# Edits to an antibody Fv against a DUF3791 protein

A helical tyrosine stood out at the modeled site on the target, a DUF3791 domain-containing protein from Bacteroidales, where several residues of the starting antibody Fv converged on it. All structures were modeled, and every binding outcome was predicted from them rather than measured.

Target sequence: MLPYLVELTREERILGFVATSIETLSRRLNRPYIEVYAAMKESGALQYMVDCYEPLHTQSREYVDDSILEFIHNRNISI

Starting Fv: VH: EVQLQESGAELVRPGTSVKMSCKAAGYTFTIYALGWVKQRPGHGLEWIGDIFPYSGTKNYNEKFKGKATLTADTSSSTAYMQLSSLTSEDSALYYCARLLPASPFTLEYWGQGTLVTVSA VL: DIVMTQSPASLSASVGETVTITCRASENVFKFLTWYQQKQGKSPQLLVYNSNKLAEGVPSRFSGSGSGTQFSLKINSLQPEDFGSYYCQHIVDGSYTFGTGTKLEIK

Numbering is sequential along each chain. HC and LC mark the antibody's heavy and light chains, and unprefixed residues belong to the target. Each variant was made from, and compared with, the best design so far, called the parent sequence.

## F to Y at LC position 30

LC F30, in CDR-L1, packed against E54. The edit was predicted to leave binding about as it was. Tyrosine kept the same contact, suggesting that its hydroxyl added little. The edit was not retained.

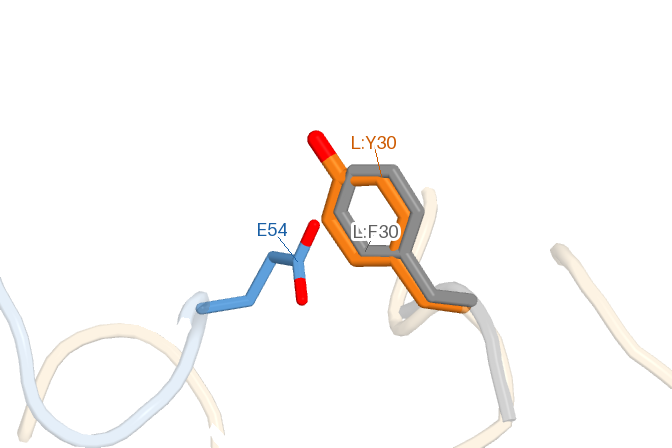
F to Y at LC position 30 beside E54, with the old side chain gray, the new one orange and target residues blue. Dashes in these pictures mark polar contacts in a single prediction; the text follows the consensus of the predictions, so the two can differ.

## A to Y at HC position 33 and T to R at HC position 57

The backbone of HC A33, in CDR-H1, hydrogen-bonded to E70. HC T57, in CDR-H2, lay against E62 and Y63 and hydrogen-bonded to D66. With both edits present, modeled binding appeared greatly diminished. No reliable complex emerged, and the pair was dropped. Either larger side chain may have crowded the helix.

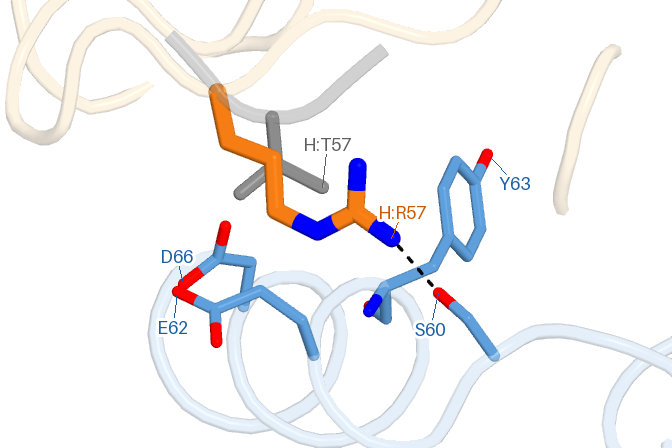
T to R at HC position 57, with S60, E62, Y63 and D66.

## F to K at LC position 32

LC F32, in CDR-L1, rested on D51, C52, E54 and P55. The lysine variant fell far short of the parent sequence in predicted binding and was discarded. Its placement was uncertain, but nearby acidic residues apparently could not compensate for losing the ring.

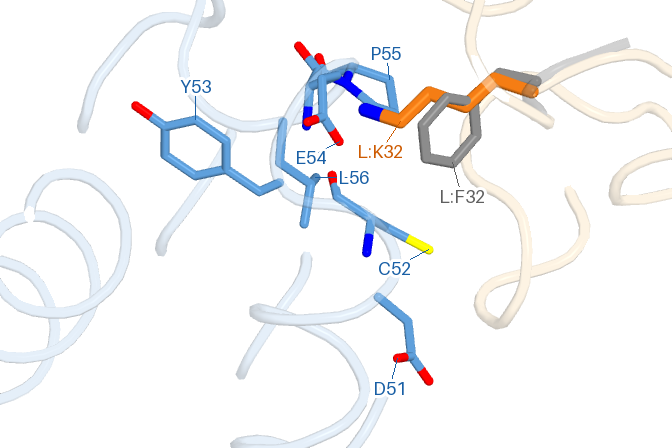
F to K at LC position 32, overlaid on the parent pose near D51, C52, E54 and P55.

## F to I at LC position 32

Isoleucine next replaced the ring covering D51, C52, E54 and P55. This variant was predicted to be a much worse binder than the parent sequence. It lacked a dependable pose and was set aside. Hydrophobicity alone seemed insufficient where a flat aromatic face had met the target.

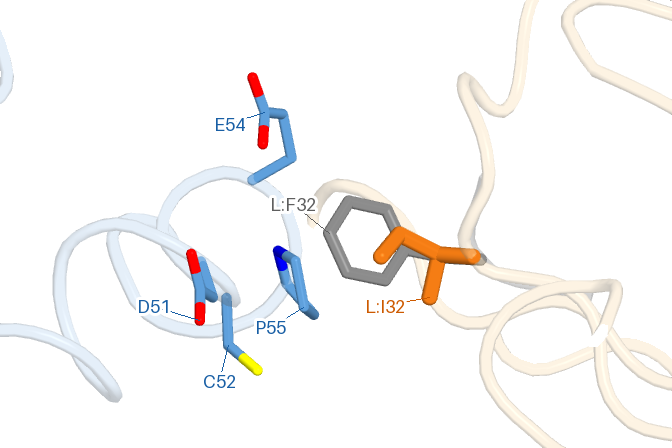
F to I at LC position 32, overlaid on the parent pose with D51, C52, E54 and P55.

## K to L at HC position 58

HC K58, in CDR-H2, had no consistent target contact. Leucine left the computed hold on the target essentially unchanged. It only grazed Y63, as befitted a peripheral position, although HC N59 gained a hydrogen bond to the target's Q59. Lysine was kept.

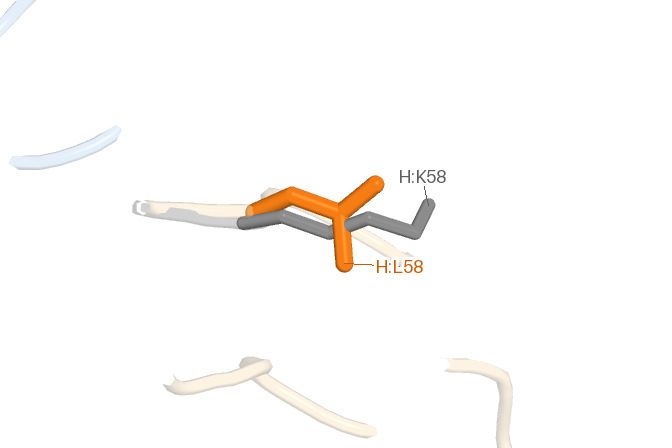
K to L at HC position 58, with no target residue close enough to be drawn.

## P to Y at HC position 101

HC P101, in CDR-H3, packed against N74. Tyrosine was predicted to strengthen binding. It reached F71 and R75 as well as N74, and HC N59 again bonded to Q59. That bond had accompanied no gain in the preceding variant, so the ring's broader packing was the likelier cause. This variant became the parent sequence.

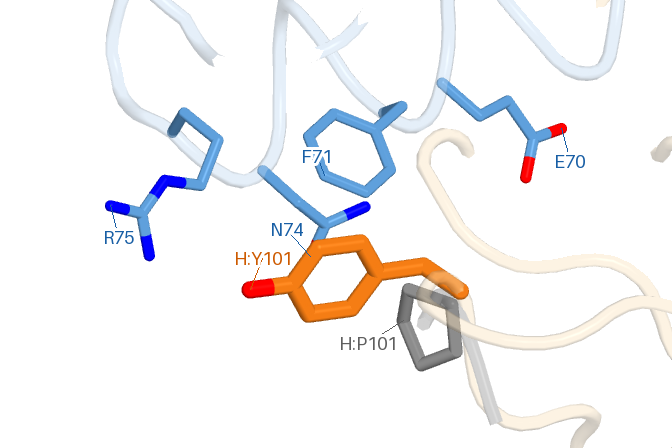
P to Y at HC position 101, with E70, F71, N74 and R75.

## F to N at HC position 105 and F to D at LC position 32

HC F105, in CDR-H3, contacted Q59 and Y63, while LC F32 covered D51, C52, E54 and P55. With these edits, predicted binding appeared sharply reduced. No credible pose was found, and neither edit was kept. Two packing rings were lost at once and the aspartate may have been repelled by the acidic patch, but the effects could not be separated.

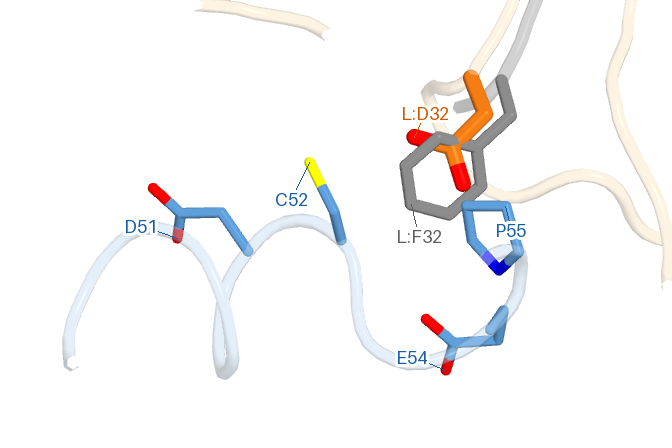
F to D at LC position 32, overlaid on the parent pose with D51, C52, E54 and P55.

## F to I at HC position 105

Here the ring against Q59 and Y63 was replaced alone. The variant underperformed the parent sequence in modeled binding and was dropped. Isoleucine only brushed Y63, and the backbone hydrogen bonds from HC I31 to N74 and HC A33 to E70 disappeared. The shorter side chain probably could not span the space that phenylalanine had filled.

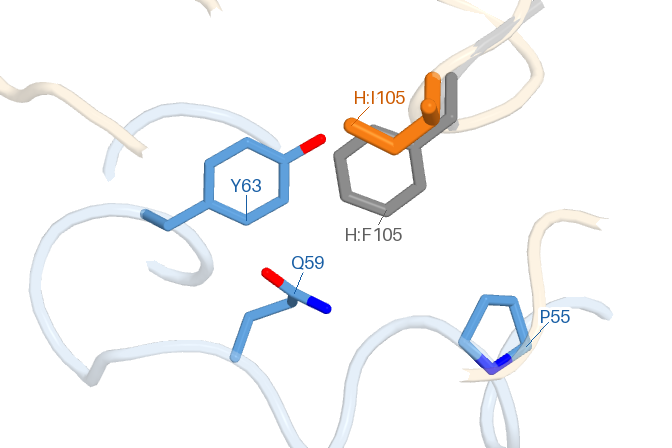
F to I at HC position 105, with P55, Q59 and Y63.

## S to E at HC position 103

HC S103, in CDR-H3, lightly touched Y48. The glutamate variant was computed to be a worse binder than the parent sequence. It made only marginal contact with Y48 and C52, and the bond from HC A33 to E70 was lost. A charge without a partner may have been costly, though the contacts gave no clear explanation. Serine stayed.

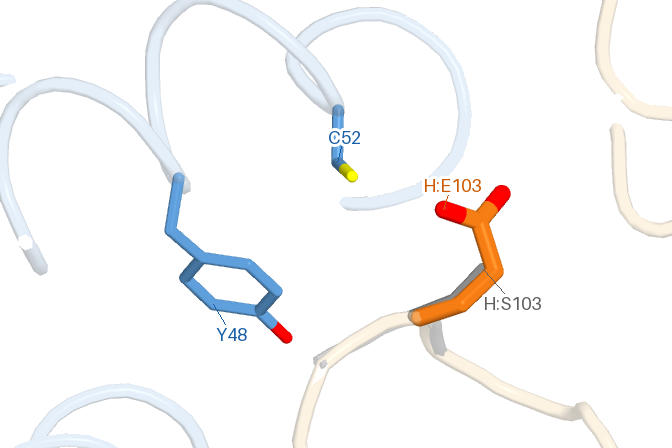
S to E at HC position 103, with Y48 and C52.

## A to Q at HC position 102

HC A102, in CDR-H3, made glancing contact with Y48, C52 and F71. Glutamine left the predicted hold far looser and was not adopted. The complex could not be modeled with confidence. Alanine's light contacts may have reflected a tight space with little room for a longer, polar side chain.

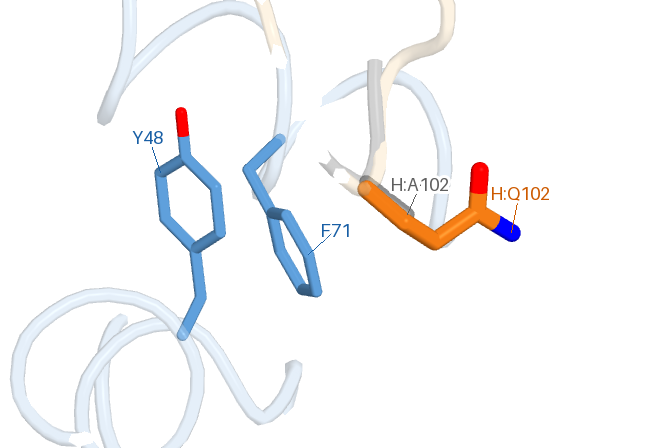
A to Q at HC position 102, overlaid on the parent pose with Y48 and F71.

## I to L at HC position 31 and D to N at HC position 50

HC I31, in CDR-H1, bonded to N74 through its backbone. HC D50, in CDR-H2, packed against and hydrogen-bonded to Y63. Together, the edits were predicted to strengthen binding. Leucine kept the backbone bond and added packing on H73, while asparagine kept only the hydrogen bond to Y63. The bond from HC A33 to E70 was lost, and so seemed dispensable. The added packing or the removal of a negative charge facing an acidic helix could have helped, but neither edit was tested alone. Both entered the parent sequence.

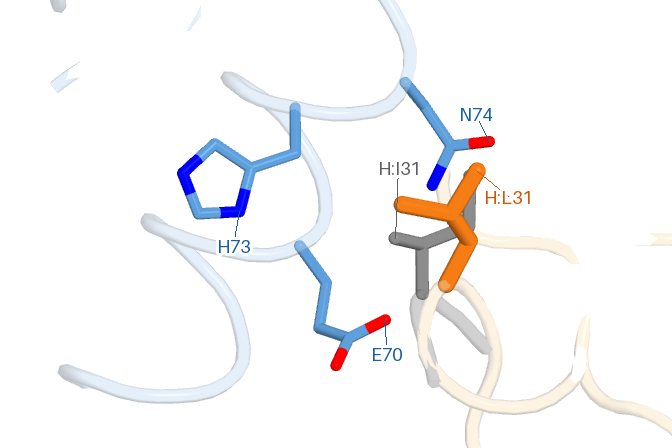
I to L at HC position 31, with E70, H73 and N74.

## Y to W at HC position 101 and F to K at LC position 32

HC Y101 lay against F71 and N74 and hydrogen-bonded to R75, while LC F32 contacted C52, E54 and P55. In this variant, modeled binding appeared much weaker. No trustworthy pose resulted, and the pair was discarded. The lysine alone had already caused a similar loss, so tryptophan could not be judged.

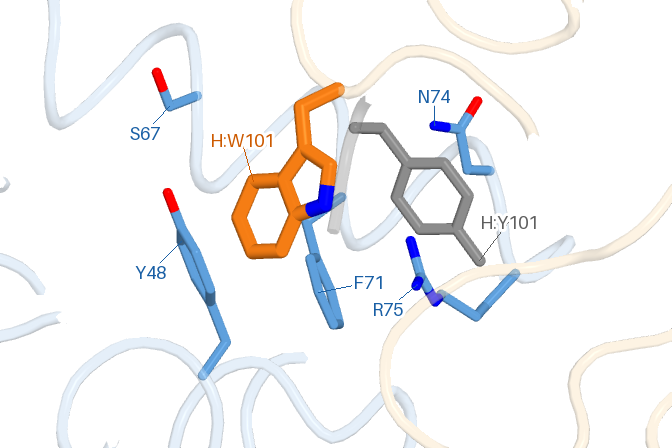
Y to W at HC position 101, with F71, N74 and R75 among the target residues.

## P to I at HC position 104

HC P104, in CDR-H3, nestled among Y48, C52, P55 and L56. The isoleucine variant greatly underperformed the parent sequence in predicted binding. It lost the C52 contact, and HC Y32 stopped packing on N74, although HC A33 regained its bond to E70. These modest changes hardly explained so large a drop, and proline's rigidity may have been holding the loop in shape. Proline was kept.

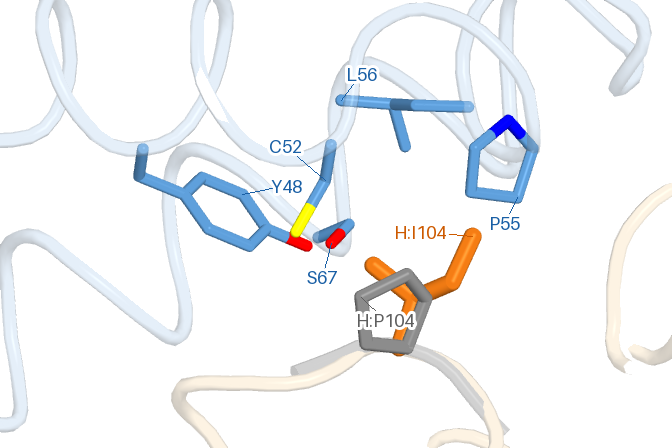
P to I at HC position 104, with Y48, C52, P55, L56 and S67.

## F to K at HC position 52

HC F52, in CDR-H2, packed along Y63, D66, S67 and E70. The lysine variant was predicted to be a better binder than the parent sequence. It preserved that packing and added a hydrogen bond to S67 and a salt bridge with E70, while HC Y101 now packed on R75. Lysine's long aliphatic stem and charged tip probably suited this acidic helix face. The edit was carried forward.

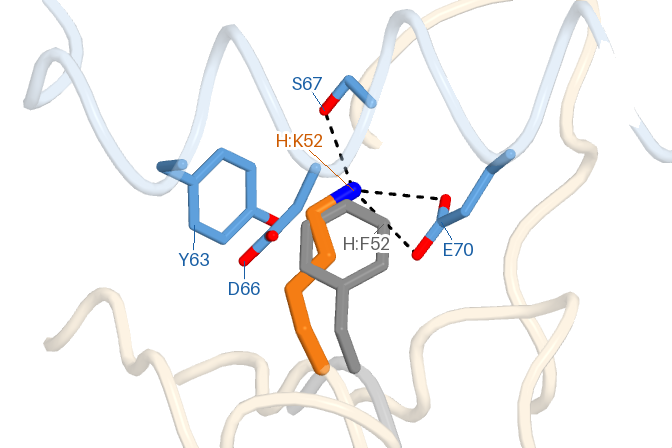
F to K at HC position 52, with Y63, D66, S67 and E70.

## Y to E at HC position 101 and F to N at LC position 32

HC Y101 packed against F71, N74 and R75, and LC F32 against C52, E54 and P55. The two edits left the computed hold looser. Glutamate still touched F71 and N74, hydrogen-bonded to N74 and formed a salt bridge with R75. Asparagine traded the ring's packing for a hydrogen bond to E54. HC L31 gained packing on N74, and LC V92 on E54. The new contacts apparently did not offset the lost aromatic surface, though neither edit could be blamed alone. Neither was kept.

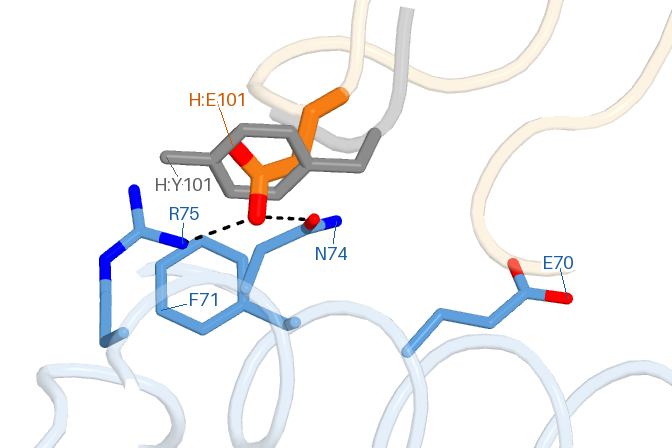
Y to E at HC position 101, with E70, F71, N74 and R75.

## The resulting design

The best design carried the HC edits I to L at position 31, D to N at position 50, F to K at position 52 and P to Y at position 101. It had a confidently modeled interface and was predicted to bind far better than the starting Fv.

Final Fv: VH: EVQLQESGAELVRPGTSVKMSCKAAGYTFTLYALGWVKQRPGHGLEWIGNIKPYSGTKNYNEKFKGKATLTADTSSSTAYMQLSSLTSEDSALYYCARLLYASPFTLEYWGQGTLVTVSA VL: DIVMTQSPASLSASVGETVTITCRASENVFKFLTWYQQKQGKSPQLLVYNSNKLAEGVPSRFSGSGSGTQFSLKINSLQPEDFGSYYCQHIVDGSYTFGTGTKLEIK

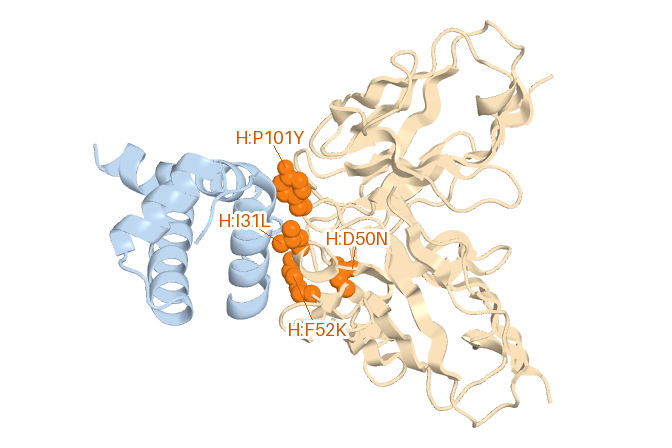
The final complex, with the target pale blue, the Fv pale orange and the side chains that differ from the start as orange spheres.

## What the predictions favored

The predictions favored aromatic rings at LC position 32 over C52, E54 and P55, at HC position 105 against Q59 and Y63, and at HC position 101 against F71, N74 and R75. Proline suited HC position 104, among Y48, C52, P55 and L56, and lysine suited HC position 52, beside S67 and E70. HC L31 and HC N50 were favored as a pair. Hydrogen bonds from HC Y32, HC S55, HC T57, HC N59 and LC Y96 completed the interface, although their individual value was not established.

The predictions argued against replacing those rings or that proline, against glutamine at HC position 102 or glutamate at HC position 103, and against enlarging HC positions 33 and 57 together. Added charge was favored only where it found a partner while the existing packing was preserved.